# Mutating a nanobody against an Actinomycetota glutaredoxin domain

The target is a glutaredoxin domain-containing protein from Actinomycetota: MSAVEIEFYWRPGCGFCSALHRPLAASGLPVREINIWDDPAGAARVREIADGTETVPTVVVGERTFVNPSWAEVEAAYKAETA

The starting binder is a nanobody, numbered sequentially along its chain: QVQLQESGGGLVQAGGSLRLSCAASGRTDNIEEMGWFRQAPGKEREFVATINLSDGIPYYTDSVKGRFTISRDNAKNTVYLQMNSLKPDDTAVYYCAAIGLVERKKGTYVDSYYWGQGTQVTVSS

Backbone model:
């Protein structure tokens, strides 16, 4: 399957989100960006991943989920999913 | 231990303007952002605008860009939302929000949200 999208959950003003978003955006990889402040389903998804908290950035790559990952972790997950 | 008090809501005709205020009191030293969310009857609460309290950078939801301006008076721990060119679709209860970043474990941070009681804004056609 070639339609893997990186799901990037964020909120305005989040410094960790900005730090991860810079290399993510520069990579050219397919990314779906979900602002949890205007997407209640996105906020609910984060709570499922982050043990009931709305901690961002939260990233999903296929079946792999991450709370506040490094770019290296996201890149590795994408490579594994598309290998 | 953060109290938020909104003021400035009311009834206005379409095309009109209102200015909301939100004063923060209590333990405000860890608050990094303040702003506004709104909730119309039968809808989910939605983001309107925030401002980072240290650098003053604002963020707006798309439907209010160019019409609403958020600002801060650091000396008063107060943020303002200037709402121009109001439309009936802007009718909602507007909630002040404050967001603090709290370390739960070493290196692990969560947002802590604080909310005001809300102020009604009604825009008639």
């Amino acid at each position: 399957m070639s339609a893997v999208e990186i799901e990037f959950y964020w909120r305005p003003g989040c410094g960790f989100c900005s730090a991860l978003h810079r290399p993510l955006a520069a990579s050219g990889l397919p990314v779906r960006e979900i602002n949890i402040w205007d997407d209640p389903a996105g906020a609910a998804r984060v709570r499922e991943i982050a043990d009931g908290t709305e901690t961002v950035p939260t990233v999903v790559v296929g079946e792999r989920t991450f709370v506040n990952p490094s770019w290296a972790e996201v890149e590795a997950a994408y490579k594994a999913e598309t290998a | 231990q953060v109290q938020l008090q909104e003021s400035g809501g009311g009834l206005v005709q379409a095309g009109g303007s209102l200015r909301l205020s939100c004063a923060a009191s209590g333990r405000t030293d860890n608050i990094e952002e303040m702003g506004w969310f709104r909730q119309a009857p039968g809808k989910e609460r939605e983001f309107v605008a925030t401002i980072n309290l240290s650098d003053g950078i604002p963020y707006y939801t798309d439907s209010v860009k160019g019409r609403f301006t958020i600002s801060r008076d650091n000396a008063k721990n107060t943020v303002y939302l200037q709402m121009n060119s109001l439309k009936p679709d802007d009718t909602a209860v507007y909630y002040c929000a404050a967001i603090g970043l709290v370390e739960r474990k070493k290196g692990t941070y969560v947002d802590s949200y604080y909310w005001g009681q809300g102020t009604q804004v009604t825009v008639s056609s």

All structures and binding changes here are computed predictions, and none is confirmed by measurement.

## T50L + Y59L + Y113V

The binder's Thr50 (CDR2) and Tyr113 (CDR3) rest against target Trp37, with Tyr113 also hydrogen-bonding to it. Binder Tyr59 (CDR2) covers target Pro12 and Gly13. This form is predicted to grip the target far less tightly. It has no reliable docked structure, perhaps because branched side chains replace flat rings poorly.

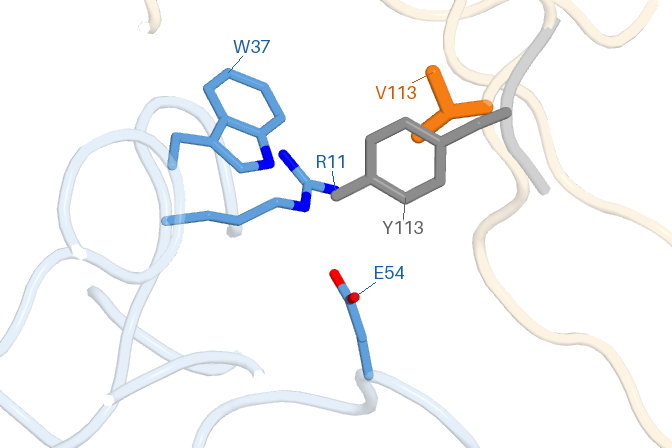
Y113V on the lead's pose near target Arg11, Trp37 and Glu54, with the old side chain gray, the new orange and the target blue. In every panel, a dashed line is a polar contact in that particular model; the text counts only contacts that most of the models share.

## Y59M + I99F + R104K

Besides Tyr59, this variant changes Ile99, a CDR3 contact with target Trp37, and Arg104, which grazes target Thr53. Against the current lead, predicted binding strongly favors the lead. Its placement is uncertain, but phenylalanine may crowd Trp37.

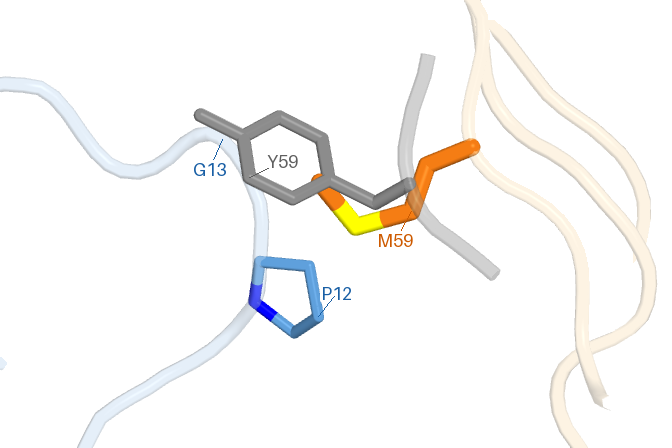
Y59M beside target Pro12 and Gly13.

## T50V + V110W + Y113A

Thr50 and Tyr113 both meet target Trp37, while Val110 in CDR3 touches target Thr55. Modeling suggests that the binder loses affinity. No dependable pose emerges; alanine may leave a gap, or tryptophan may be too bulky.

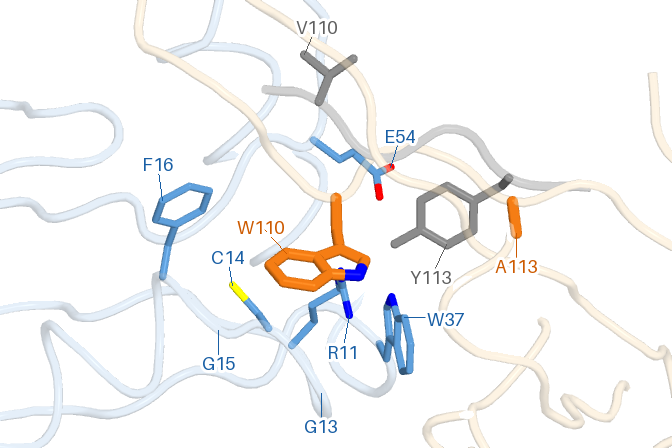
V110W + Y113A on the lead's pose, near target Phe16 and Trp37.

## Y59F + Y109F + Y113F

Three binder tyrosines lose their hydroxyls: Tyr59 by target Pro12 and Gly13, Tyr109 (CDR3) by target Phe16, and Tyr113 by target Trp37. This form is predicted to grip about as tightly, so the lead stays. All three rings keep their partners, although the Trp37 hydrogen bond disappears and binder Glu33 leaves target Gly13. The rings seem to matter more than the hydroxyls.

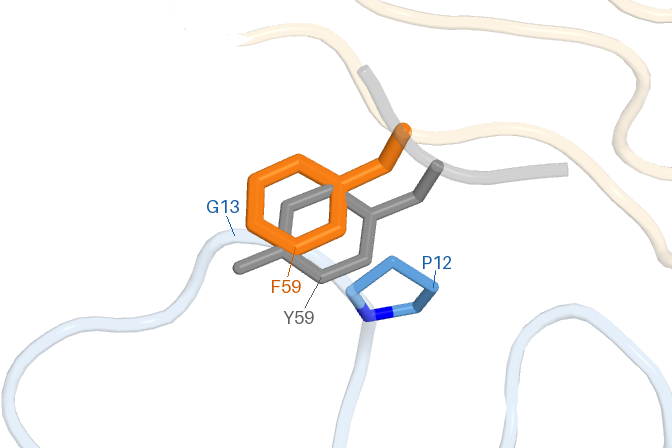
Y59F beside target Pro12 and Gly13.

## Y59H + L101V + Y113W

Leu101 in CDR3, which leans on target Phe16, changes along with Tyr59 and Tyr113. The computed advantage goes to the current lead, by a wide margin. The variant cannot be placed reliably, but ring size or polarity may matter too.

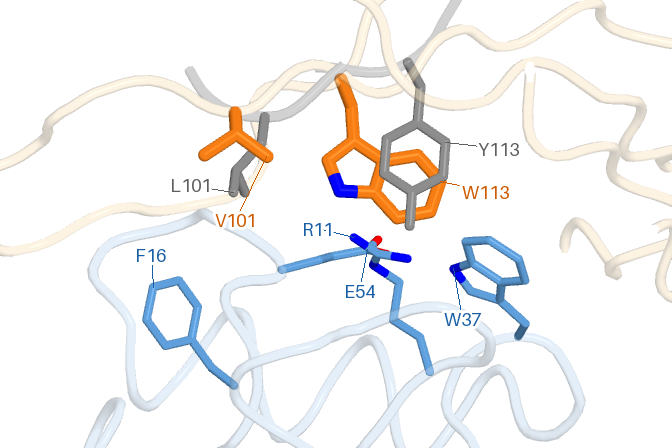
Y113W + L101V near target Phe16 and Trp37.

## Y109S + D111Y + Y113W

Asp111 in CDR3 forms a salt bridge with target Arg11, while Tyr109 and Tyr113 meet target Phe16 and Trp37. Modeling suggests a large loss of affinity, with the docking unresolved. Removing both a charge pair and an aromatic contact is a plausible cause.

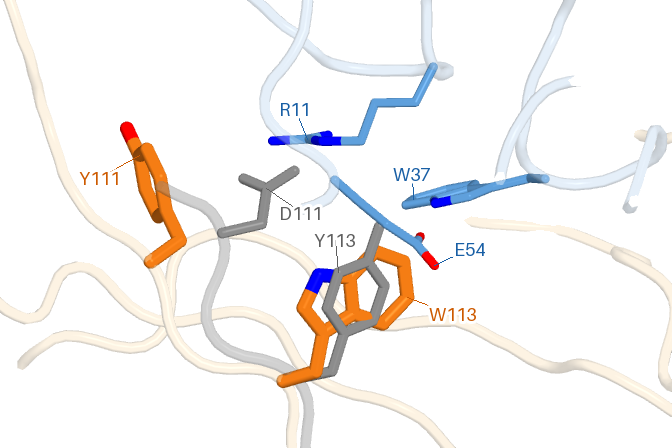
D111Y + Y113W on the lead's pose, near target Arg11 and Trp37.

## T50L + Y59I + Y113D

These mutations replace Thr50 and Tyr113 at target Trp37, and Tyr59 at target Pro12 and Gly13. The predicted grip is far looser, and no convincing complex forms. Aspartate probably suits the largely nonpolar tryptophan poorly.

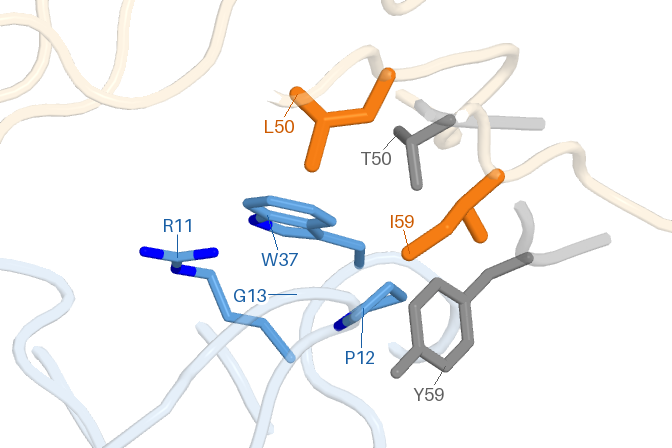
Y59I + T50L near target Pro12, Gly13 and Trp37.

## Y59F + I99L + Y113F

Two hydroxyl removals seen earlier now join a change to Ile99, beside target Trp37. Predicted binding favors the current lead by far. The pose is unreliable, and contacts do not explain why such conservative changes cost so much.

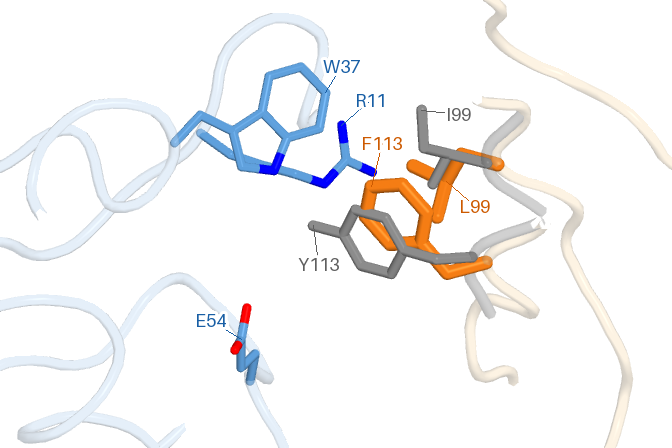
Y113F + I99L on the lead's pose, near target Arg11 and Trp37.

## I99A + V110L + Y113R

Ile99 and Tyr113 border target Trp37, and Val110 meets target Thr55. Modeled affinity falls sharply. With no trustworthy structure, one can only infer that Trp37 loses nonpolar cover.

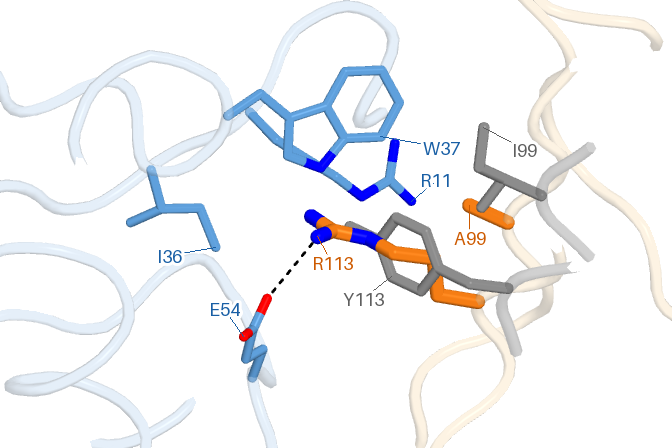
Y113R + I99A near target Arg11 and Trp37.

## E33L + Y59F + L101K

Glu33 in CDR1 salt-bridges target Arg11 and touches target Gly13. Tyr59 covers target Pro12 and Gly13, and Leu101 meets target Phe16. This form is predicted to grip far more tightly and becomes the current lead.

Leu33 keeps the Gly13 contact, while binder Glu32 takes over the salt bridge. Phe59 retains both partners. Lys101 still lies against Phe16 and adds a hydrogen bond to the target Val56 backbone, despite nearing the positive Arg11. Binder Asp111 gains packing and a backbone hydrogen bond with target Thr55. Lysine may work because its long carbon chain packs while its tip bonds, but no mutation can be credited alone.

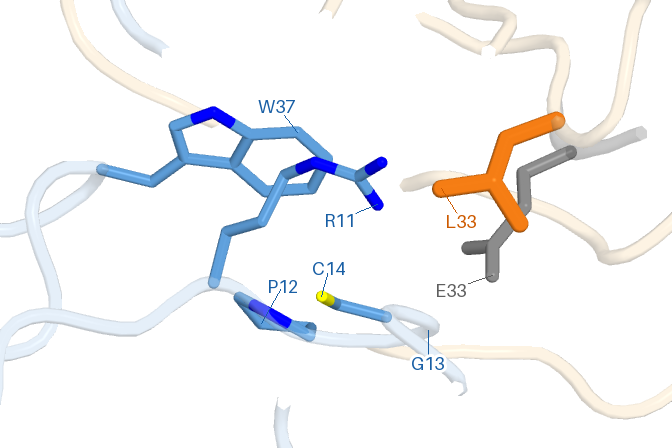
E33L near target Arg11, Pro12 and Gly13.

## E32N + L33Y + Y113R

In the new lead, Glu32 pairs with target Arg11, Leu33 touches target Gly13, and Tyr113 holds target Trp37. The lead has a large computed advantage over this variant, whose position is uncertain. Removing an acid and adding a base may be unfavorable near Arg11.

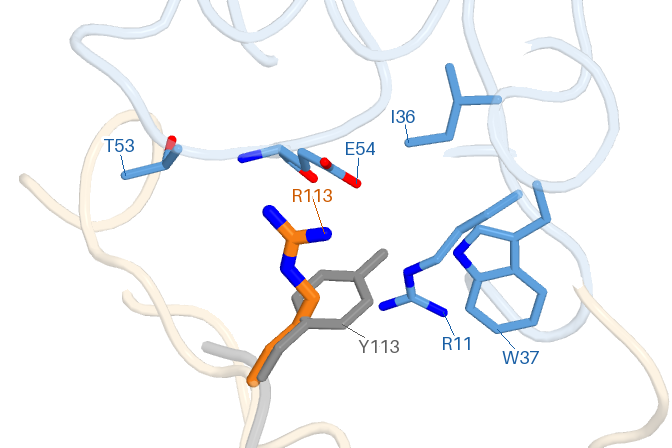
Y113R on the lead's pose, near target Arg11 and Trp37.

## L33R + Y109F + D111V

Leu33 and Tyr109 touch target Gly13 and Phe16. Asp111 pairs with target Arg11 and hydrogen-bonds to target Thr55 and Val56. Modeling suggests much weaker affinity, without a settled pose. Valine cannot reproduce aspartate's polar network, and Arg33 may repel Arg11.

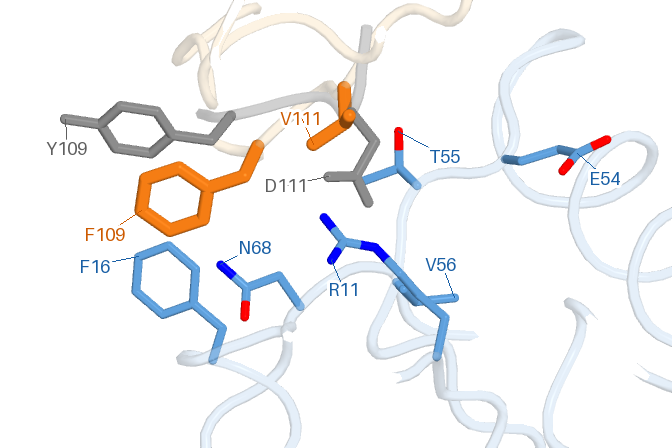
D111V + Y109F near target Arg11, Phe16, Thr55 and Val56.

## E32Q + T50H + I99G

Glu32 bridges to target Arg11, while Thr50 and Ile99 flank target Trp37. This form is expected to grip far less tightly. Its docking is doubtful; glycine may leave a hollow that histidine cannot make up for.

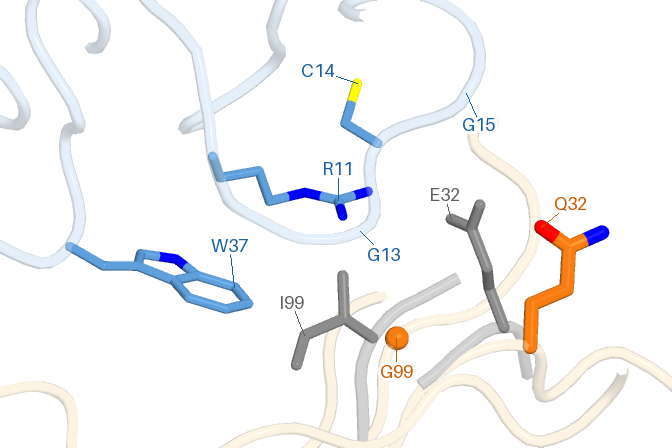
E32Q + I99G on the lead's pose, near target Arg11 and Trp37.

## I99P + D111I + Y113F

Ile99 and Tyr113 contact target Trp37, and Asp111 ties into target Arg11, Thr55 and Val56. The prediction heavily favors the current lead and gives the variant no clear placement. Proline may distort CDR3, while isoleucine forfeits the salt bridge.

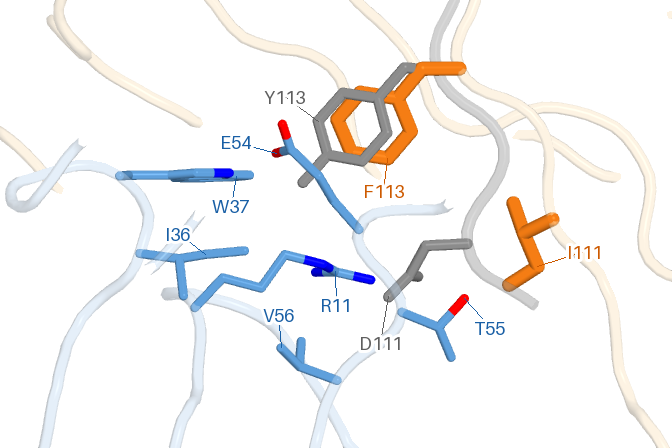
D111I + Y113F on the lead's pose, near target Arg11, Trp37 and Thr55.

## L33M + I99L + Y109W

Leu33, Ile99 and Tyr109 touch target Gly13, Trp37 and Phe16, respectively. Modeling suggests that the binder gains affinity, and this variant becomes the current lead.

Met33 and Trp109 keep those partners, and Leu99 reaches target Arg11 as well as Trp37. Binder Tyr113 stops packing against Trp37 but retains its hydrogen bond. A broader ring and reshaped nonpolar side chains may fit more snugly. I99L also appeared in a much weaker prediction, so its value may depend on its companions.

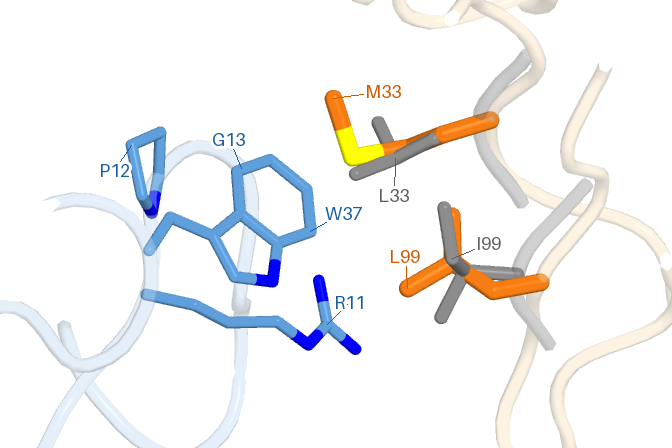
L33M + I99L near target Arg11, Gly13 and Trp37.

## K101L + W109H + Y113H

Lys101 and Trp109 share target Phe16. Lys101 also hydrogen-bonds to target Val56, and Tyr113 to target Trp37. This form's predicted grip is much weaker, and its pose is unresolved. Histidines offer less nonpolar surface, and leucine cannot supply lysine's side-chain bond.

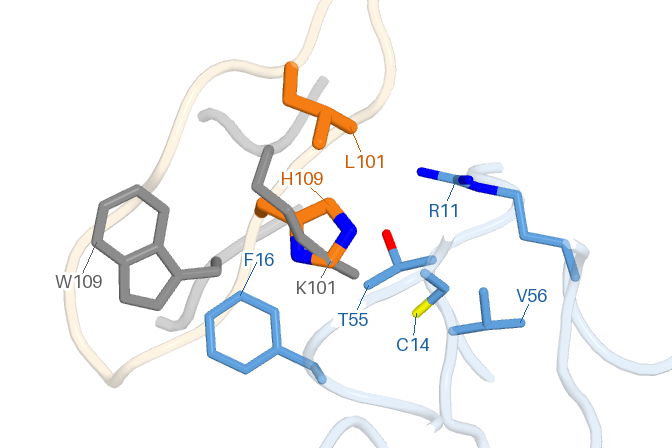
K101L + W109H near target Phe16 and Val56.

## E32T + T50G + L99K

Glu32 now only brushes target Arg11 and Gly13. Thr50 meets target Trp37, and Leu99 spans Arg11 and Trp37. Computed binding strongly favors the current lead. No credible pose results, possibly because Lys99 brings positive charge into a nonpolar contact beside Arg11.

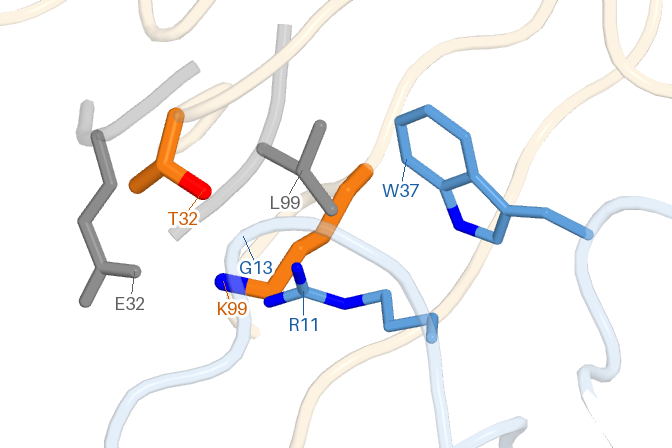
L99K + E32T near target Arg11, Gly13 and Trp37.

## M33D + F59Y + K101L

Met33 touches target Gly13, Phe59 covers target Pro12 and Gly13, and Lys101 engages target Phe16 and Val56. Modeling suggests a large drop in affinity.

Asp33 forms a salt bridge with target Arg11, Tyr59 keeps both contacts, and Leu101 retains only Phe16. Binder Val110 regains target Thr55, but binder Asp111 loses its hold on Thr55 and Val56. The new salt bridge apparently cannot compensate for the lost contacts along that loop.

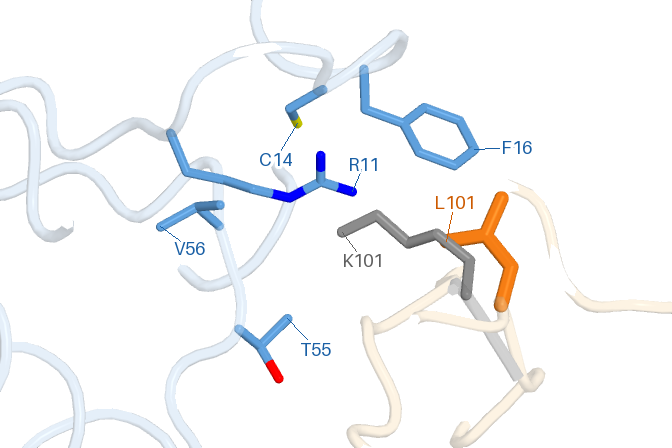
K101L near target Phe16, Thr55 and Val56.

## What the target wants from a binder

The best design carries E33M + Y59F + I99L + L101K + Y109W, with a confidently modeled interface and far stronger predicted binding than the start: QVQLQESGGGLVQAGGSLRLSCAASGRTDNIEMMGWFRQAPGKEREFVATINLSDGIPFYTDSVKGRFTISRDNAKNTVYLQMNSLKPDDTAVYYCAALGKVERKKGTWVDSYYWGQGTQVTVSS

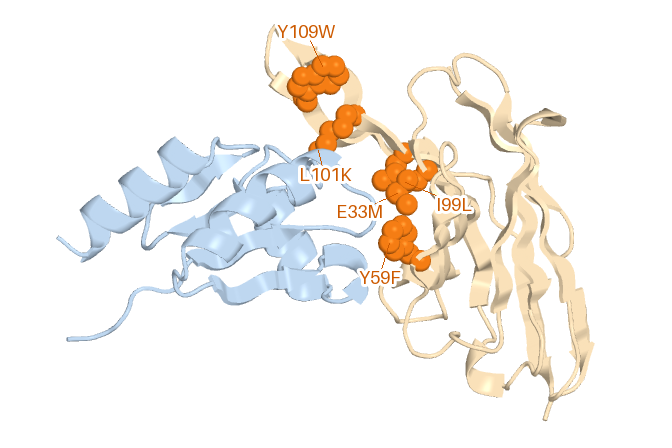
The final complex, with the target pale blue, the binder pale orange and the changed side chains as orange spheres.

The predictions favor enclosing target Trp37 with binder Phe37, Phe47, Thr50 and Leu99, plus a hydrogen bond from Tyr113. At target Pro12 and Gly13, they favor a flat ring at binder position 59 and an uncharged, nonpolar side chain at 33. Target Phe16 suits an aromatic residue at 109 beside the long chain of Lys101. That lysine and binder Asp111 secure the target's Thr55–Val56 loop, with Asp111 also balancing target Arg11.

The predictions discourage replacing Asp111, placing small or charged residues at 99 or 113, and giving up the rings at 59 or 109. An acid at 33 does not appear worth its salt bridge. Because mutations were always made together, each preference remains an inference from combinations.